Edits to a nanobody against an Imm21 family immunity protein

The target was an Imm21 family immunity protein from Streptomycetaceae: MTAQTVWIDSLGGLYVCLPESVRELWQGGVEDDEDDPEESTDYWQAGQTDGIVGTYSIAGVQALVLAGGKGPLTYVPSLDLFVQRMAKTSDVNEIKTVVDALPTLRWETITQWDTGSDLVVFDAVWPGKEVPPRRLLRVPRPAGPVDVQVAQLTPSERWNIWVTLYRLV

The starting nanobody, numbered sequentially along its chain like the target, was: QVQLVESGGGLVQPGGSLRLSCAASRSLSGAIYMGWYRQAPGKERESVASHVPYRPANYADSVKGRFTISRDNAKNTVYLQMNSLKPEDTAVYYCTTLMSSIGEYSWGQGTQVTVSS

This is the structural model for those sequences.
């Protein structure tokens, strides 16, 4: 029996991970009022993240903003690892390839994140209360502070995959 | 439910221009995705242009530099400006939106564009 990896897509290349308890407060890219400036939306402000990953404060908690590519995202609980595709090309054993490559990667700690509990991840453009269940992943892990480390696995003679990896340590 | 009605198609010579319009039955301020697709006879429907709020528009390689997507929220209308048209652009053009409150793509009925001498 093979467990199927579940991937979610992003319309604009930006994902947010936050506790379910604050998900409905995430405004996404939809202004509350037509007269509100574009800079007032959570999506616009999260899109100002400098680099591949950052944190964003909402209602007294930290959300993680994942901006390291344009492609689909998944979470691998056994590795505490987000995987984000850069391109459409895929290896049929993509997660196995990632696992095999892990010892060869050079990780960089980019930020620290106090995760909270009951985490979900989805395309940051969606208002949190309106994101359909099929476009949302649960992130099953204990709450607490982590370092967020990043690496990239790029195409080579050994592998035909291109992903950004976000490891929580 | 959002209803979308495309207009502005027609017959045009190679090198000509057309502007397609897509009128929405309700405010587009809640749209998190807007796009134009096309389908030529015997081919699969393909993305031509798309836009997500506050991000650069995306275009198919075959139309980059020639086509521009835009919108006018006051008129609840999405546009596709098509310049330097080629016979290969002949297709039925469809407008689509994704309203976050609906959670599914809405599609128009399509408008025919024919580029022929």
């Amino acid at each position: 029996m093979t467990a199927q990896t579940v991937w979610i897509d992003s319309l604009g290349g930006l994902y947010v991970c936050l506790p379910e308890s604050v998900r409905e407060l995430w405004q996404g890219g939809v202004e509350d009022d037509e007269d509100d400036p574009e800079e007032s939306t959570d999506y616009w402000q999260a899109g100002q993240t400098d680099g591949i990953v950052g944190t964003y404060s909402i209602a007294g908690v930290q959300a993680l903003v994942l901006a390291g590519g344009k492609g689909p995202l998944t979470y691998v609980p056994s590795l505490d690892l987000f995987v984000q595709r850069m391109a459409k090309t895929s290896d049929v054993n993509e997660i196995k390839t990632v696992v095999d490559a892990l010892p060869t990667l050079r990780w960089e700690t980019i930020t620290q994140w106090d995760t909270g509990s009951d985490l979900v991840v989805f395309d940051a453009v969606w208002p949190g209360k309106e994101v359909p269940p099929r476009r949302l992943l649960r992130v099953p892990r204990p709450a607490g502070p982590v370092d967020v480390q990043v690496a990239q696995l790029t195409p080579s003679e050994r592998w035909n995959i291109w992903v950004t990896l976000y490891r929580l340590v | 439910q959002v209803q979308l009605v495309e207009s502005g198609g027609g017959l045009v010579q190679p090198g000509g221009s057309l502007r397609l319009s897509c009128a929405a039955s309700r405010s587009l301020s809640g749209a998190i995705y807007m796009g134009w697709y096309r389908q030529a006879p015997g081919k699969e429907r393909e993305s031509v242009a798309s836009h997500v709020p506050y991000r650069p528009a995306n275009y198919a390689d075959s139309v980059k530099g020639r086509f521009t997507i835009s919108r006018d929220n006051a008129k609840n209308t999405v546009y596709l400006q098509m310049n330097s048209l080629k016979p290969e652009d002949t297709a039925v053009y469809y407008c689509t939106t994704l309203m976050s409150s609906i959670g599914e793509y809405s599609w128009g009925q399509g408008t025919q564009v024919t580029v022929s001498s």

All structures and effects described here were predicted by computation and assessed at the interface, not measured.

When the binder edits Arg55 to Lys and Ser100 to Thr were modeled, the complex was destabilized. In CDR2, Arg55 had rested against the target's Tyr43, whereas Lys55 formed a salt bridge with Glu31 and a hydrogen bond to the Glu39 backbone. Thr100 kept the serine's contacts in CDR3. The binder shifted, pulling its Ile32 and Val52 off the target's Leu11, which may have outweighed the new polar bonds.

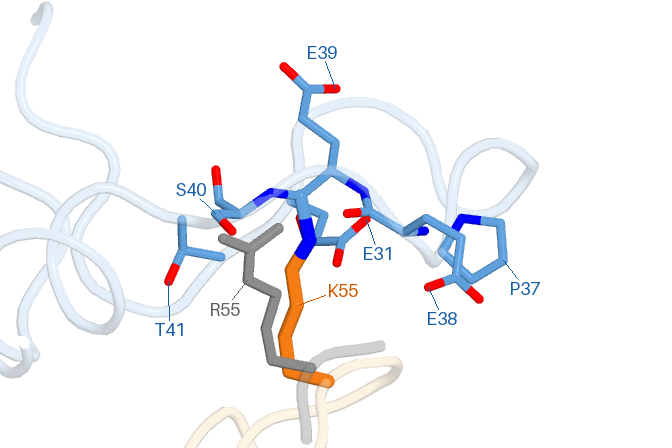
Arg55 to Lys near target Glu31, Glu39 and Ser40, with the old binder laid onto the new pose, the old side chain gray, the new one orange and target residues blue. In every panel, a dashed line is a polar contact in that particular model; the text goes by what most predictions agree on, which may be fewer bonds.

The mutant with Tyr54 to Val and Ser100 to Asp showed greatly reduced predicted binding, with no reliable placement on the target. Tyr54 had lain against the target's Gly29, Glu38, Thr41 and Trp44 and hydrogen-bonded to Glu31, a span valine could hardly cover. Ser100 had hydrogen-bonded to the target's Glu130, which might repel an aspartate.

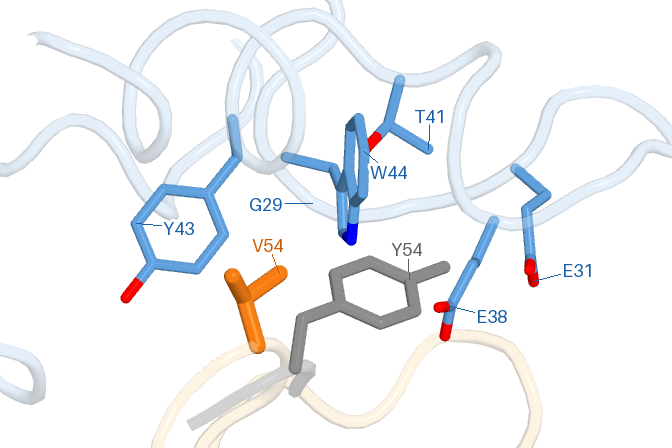
Tyr54 to Val, laid onto the parent's pose, with target Glu31, Glu38, Thr41 and Trp44.

Where Ser29 to Trp and Ala31 to Val were made in CDR1, predicted affinity climbed, and this mutant became the parent. Ser29 had only grazed the target's Val30 and Glu34, while the broad indole packed against both, a plausible source of the gain. Binder position 31 made no steady contact before or after, though an indirect contribution remained possible.

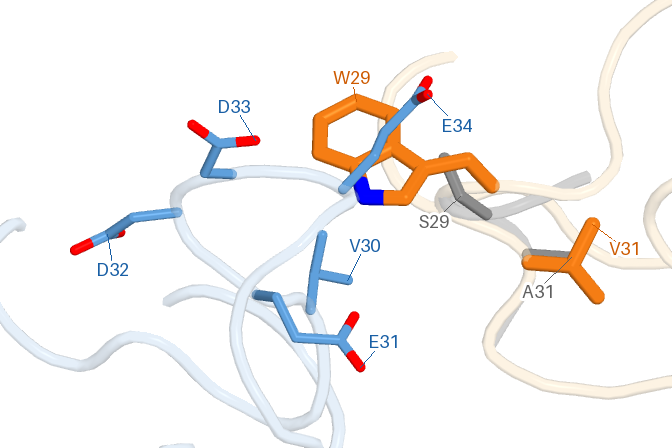
Ser29 to Trp and Ala31 to Val, with target residues Val30 through Glu34.

The model suggested that Pro53 to Gly with Asn58 to Asp left affinity far lower than before. Asp58 gained a salt bridge with the target's Lys70, but Gly53 only brushed Val125, where the proline had packed. The binder's Tyr54 also lost the target's Gly29, Thr41 and Trp44, perhaps because CDR2 needed the proline to hold its shape.

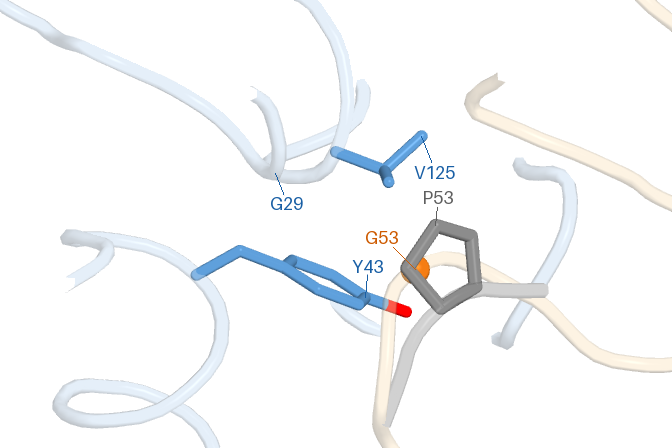
Pro53 to Gly, with target Gly29, Tyr43 and Val125.

For the binder carrying Ser27 to Thr and Arg55 to Glu, predicted association was strongly disfavored relative to the parent. Position 27 in CDR1 stayed at the fringe of the target's Glu34. Glu55 packed against and hydrogen-bonded to the target's Tyr43, but lacked the bond that Arg55 made in this parent to the Gly12 backbone, and the pose moved. A carboxylate cannot replace arginine as a hydrogen-bond donor, which may have mattered.

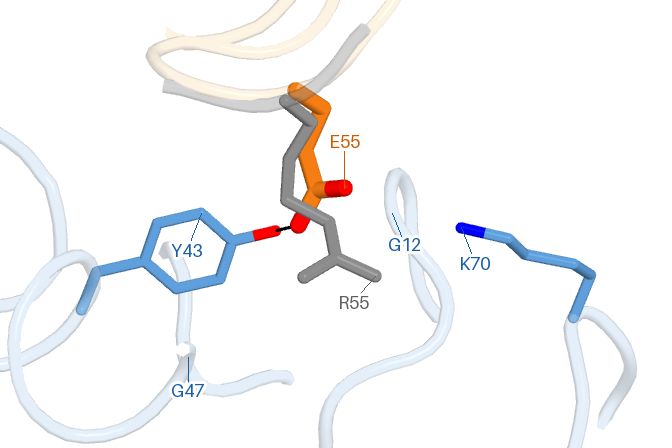
Arg55 to Glu, with target Gly12, Tyr43 and Lys70.

When Ile32 to Pro and Tyr105 to Asp were modeled, the complex was severely destabilized and its arrangement became uncertain. Ile32 in CDR1 had sat against the target's hydrophobic Leu11, Val125 and Trp126, and proline could have shortened that reach and bent the loop. Tyr105 in CDR3 had only skimmed the target's Leu11 and Arg135, but a charge there may also have been costly.

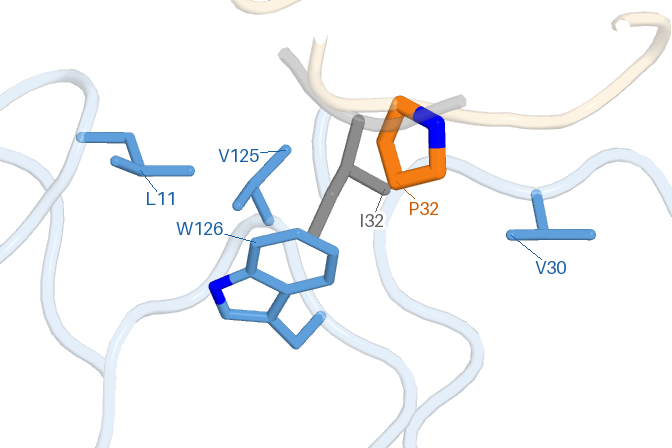
Ile32 to Pro, with target Leu11, Val125 and Trp126.

The mutant with Val52 to Glu and Tyr105 to Phe showed much weaker predicted binding and no dependable pose. Val52 in CDR2 had nestled among the target's Leu11, Gly12, Tyr43 and Val125. Burying a carboxylate in that largely nonpolar spot seemed a likelier cause than removing a hydroxyl from the peripheral Tyr105.

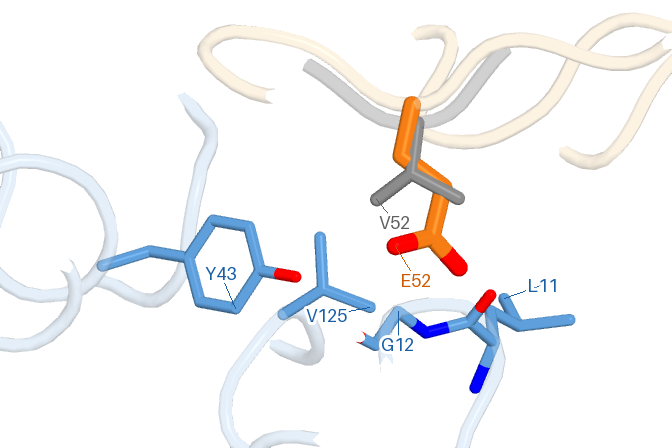
Val52 to Glu, laid onto the parent's pose, with target Leu11, Gly12, Tyr43 and Val125.

Where Tyr54 to Lys and Tyr105 to Trp were made, predicted affinity fell steeply. Of the tyrosine's contacts, Lys54 kept only the target's Trp44, losing the hydrogen bonds to Glu31 and the Gly29 backbone. Trp105 reached the target's Leu11, but the binder's Val52 came off Tyr43. Despite the acidic surroundings, a flexible cation appeared to be a poor substitute for a ring.

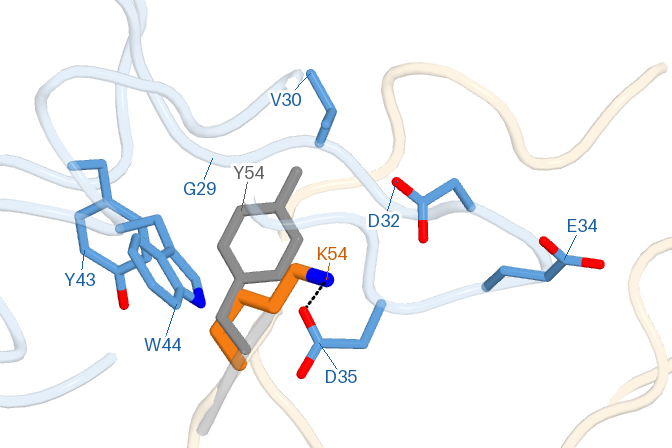
Tyr54 to Lys, with target Gly29, Tyr43 and Trp44.

The model suggested that Asn58 to Glu with Tyr105 to Phe left affinity higher than before, and both edits were carried forward. Asn58 had scarcely reached the target's Lys70, whereas Glu58 formed a salt bridge with it. Phe105 remained as peripheral as the tyrosine, so the charge pair was the likelier contributor. Asp58 had made the same bridge, suggesting that the glycine accompanying it had caused that earlier loss.

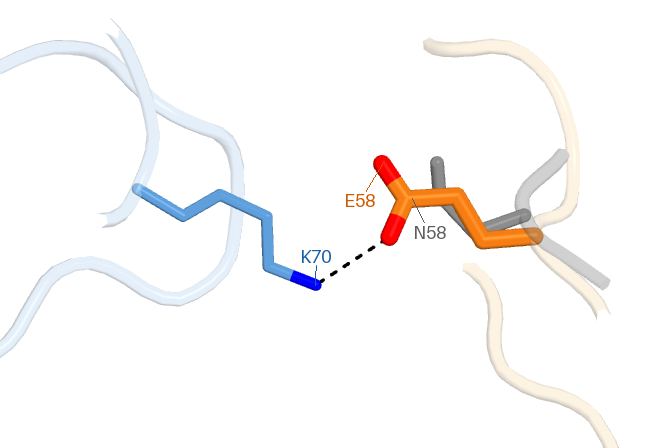
Asn58 to Glu, with target Lys70.

For the binder carrying Trp29 to Ser and Arg55 to Leu, predicted association was weaker than the parent's. Ser29 gave up the indole's packing against the target's Val30. Leu55 touched the target's Gly12, but lost both the hydrogen bond to its backbone and the contact with Tyr43, and the binder's Tyr54 slipped off target Gly29. Either edit could have contributed.

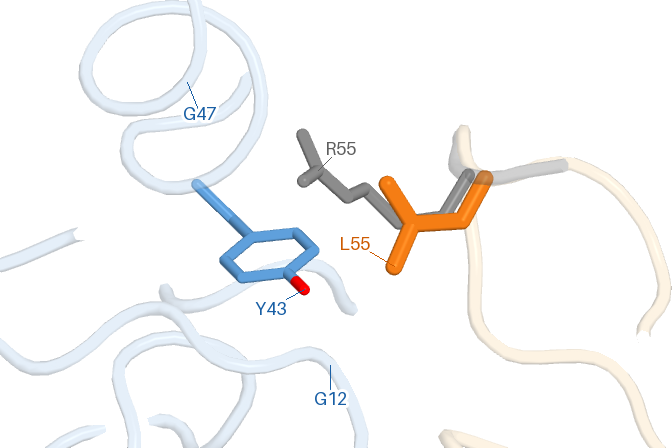
Arg55 to Leu, with target Gly12, Tyr43 and Gly47.

When Val52 to Ile and Leu98 to Ser were modeled, the complex was heavily destabilized, and no trustworthy pose emerged. Val52 had fitted against the target's Leu11 and Gly12, where an extra carbon might have crowded it. Leu98 in CDR3 had covered the target's Trp126, a job for which a small polar serine seemed ill suited.

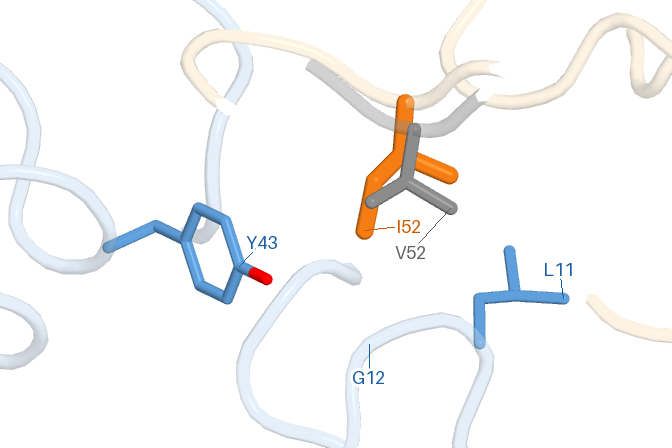
Val52 to Ile, with target Leu11, Gly12 and Tyr43.

The mutant with Pro53 to Leu and Leu98 to Met showed sharply reduced predicted binding. Met98 still lay against the target's Trp126, but Leu53 met Gly29 instead of Val125. The binder's Arg55 also lost its bond to the target's Gly12 backbone, although Phe105 gained packing on Leu11. As with glycine, replacing the proline seemed to disturb its CDR2 neighbors.

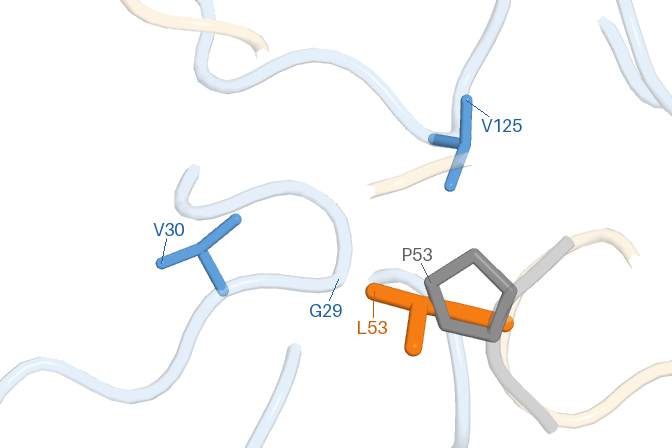
Pro53 to Leu, with target Gly29, Val30 and Val125.

Where Pro53 to Asp and Gly103 to Lys were made, predicted affinity plunged and the binder could not be placed with confidence. Aspartate put a charge where the proline had met the target's Val125. Gly103 in CDR3 had hydrogen-bonded through its backbone to the target's Arg134, and lysine might have strained the loop or repelled that arginine.

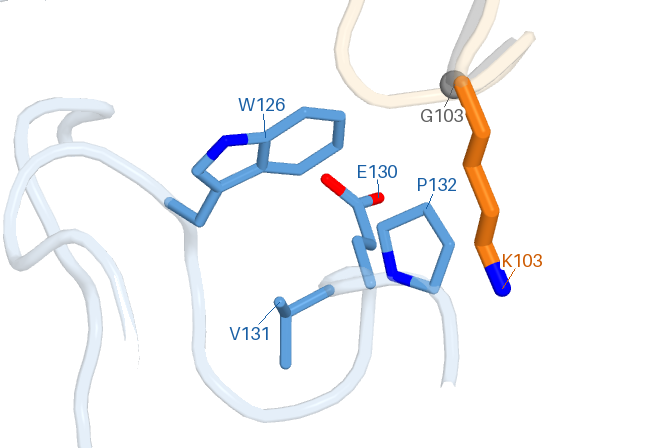
Gly103 to Lys, laid onto the parent's pose, with target Trp126, Glu130 and Pro132.

The model suggested that Arg55 to His with Glu104 to Gln left affinity far below the parent's. His55 packed against the target's Gly12 and Tyr43, but hydrogen-bonded to the tyrosine instead of the glycine backbone. In CDR3, Glu104 had formed a salt bridge with the target's Arg134, which neutral Gln104 hardly contacted. Both losses probably counted.

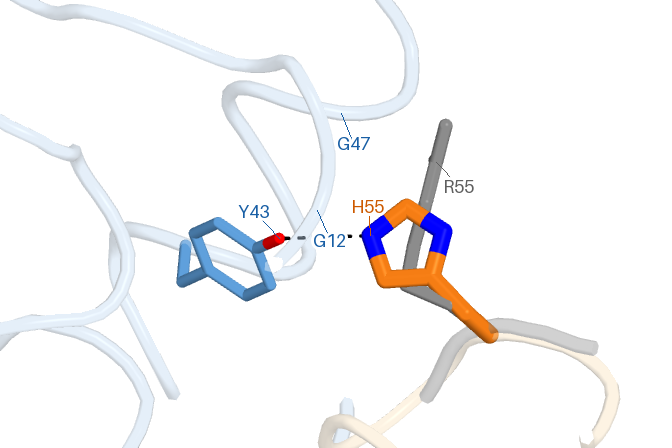
Arg55 to His, with target Gly12, Tyr43 and Gly47.

For the binder carrying Trp29 to Ser and Tyr54 to His, predicted association was favored over the parent, which this mutant replaced. His54 kept the ring packing against the target's Glu38, Thr41, Tyr43 and Trp44, and traded the hydrogen bond with Glu31 for bonds to Thr41 and the Gly29 backbone. Ser29 again lost the target's Val30, so the compact polar ring was the likelier benefit, and the tryptophan was dispensable in this setting.

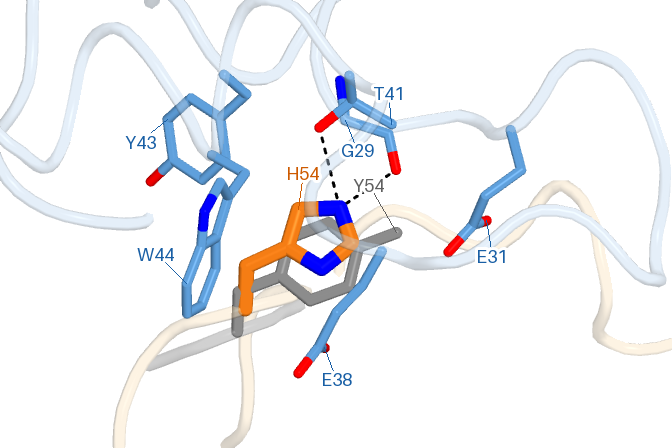
Tyr54 to His, with target Gly29, Glu31, Glu38, Thr41, Tyr43 and Trp44.

When Glu58 to Tyr and Ser101 to Thr were modeled, the complex was destabilized, so the parent was retained. Tyr58 lost the salt bridge with the target's Lys70 and found no steady contact. Position 101 in CDR3 only brushed the target's Glu130 with either side chain, pointing to the lost charge pair as the probable cause.

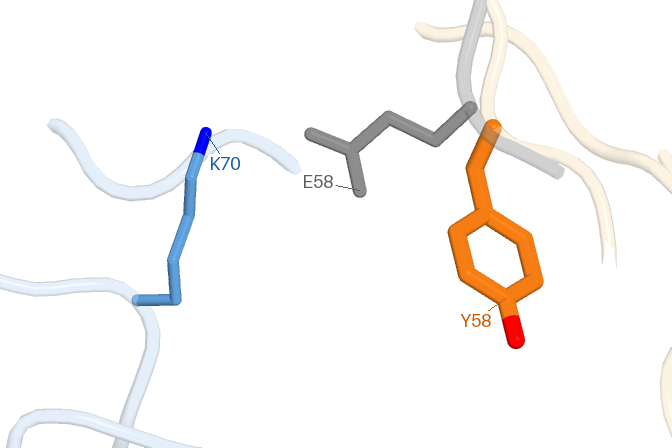
Glu58 to Tyr, with target Lys70.

The best design combined Ala31 to Val, Tyr54 to His, Asn58 to Glu and Tyr105 to Phe. It was predicted to bind far better than the start, with a confidently modeled interface: QVQLVESGGGLVQPGGSLRLSCAASRSLSGVIYMGWYRQAPGKERESVASHVPHRPAEYADSVKGRFTISRDNAKNTVYLQMNSLKPEDTAVYYCTTLMSSIGEFSWGQGTQVTVSS

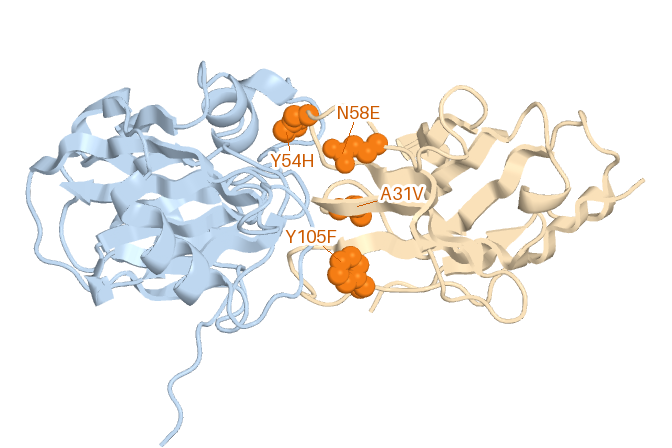
The whole final complex, with the target pale blue, the binder pale orange and side chains that differ from the start as orange spheres.

Because every mutant paired its edits, individual preferences remained inferences. The predictions favored a hydrophobic center, with the binder's Ile32, Tyr33, Val52, Pro53 and Leu98 covering the target's Leu11, Val125 and Trp126. At binder position 54 they favored a ring able to hydrogen-bond, with histidine in the best design, lying against the target's Thr41, Tyr43 and Trp44. Arg55 was preferred for reaching the target's Gly12 backbone and Tyr43, even with the like-charged Lys70 close by. Around this center, they favored Glu58 opposite the target's Lys70, Glu104 and the Gly103 backbone opposite Arg134, and a small hydroxyl side chain at position 100 opposite Glu130. Binder positions 29, 31 and 105 made little direct contact in the best design.

The predictions argued against replacing the binder's Pro53 or Arg55, enlarging or charging Val52, putting proline at 32 or a small polar residue at 98, and removing the ring at 54 or the acids at 58 and 104. A new salt bridge was not enough when packing in the center was lost.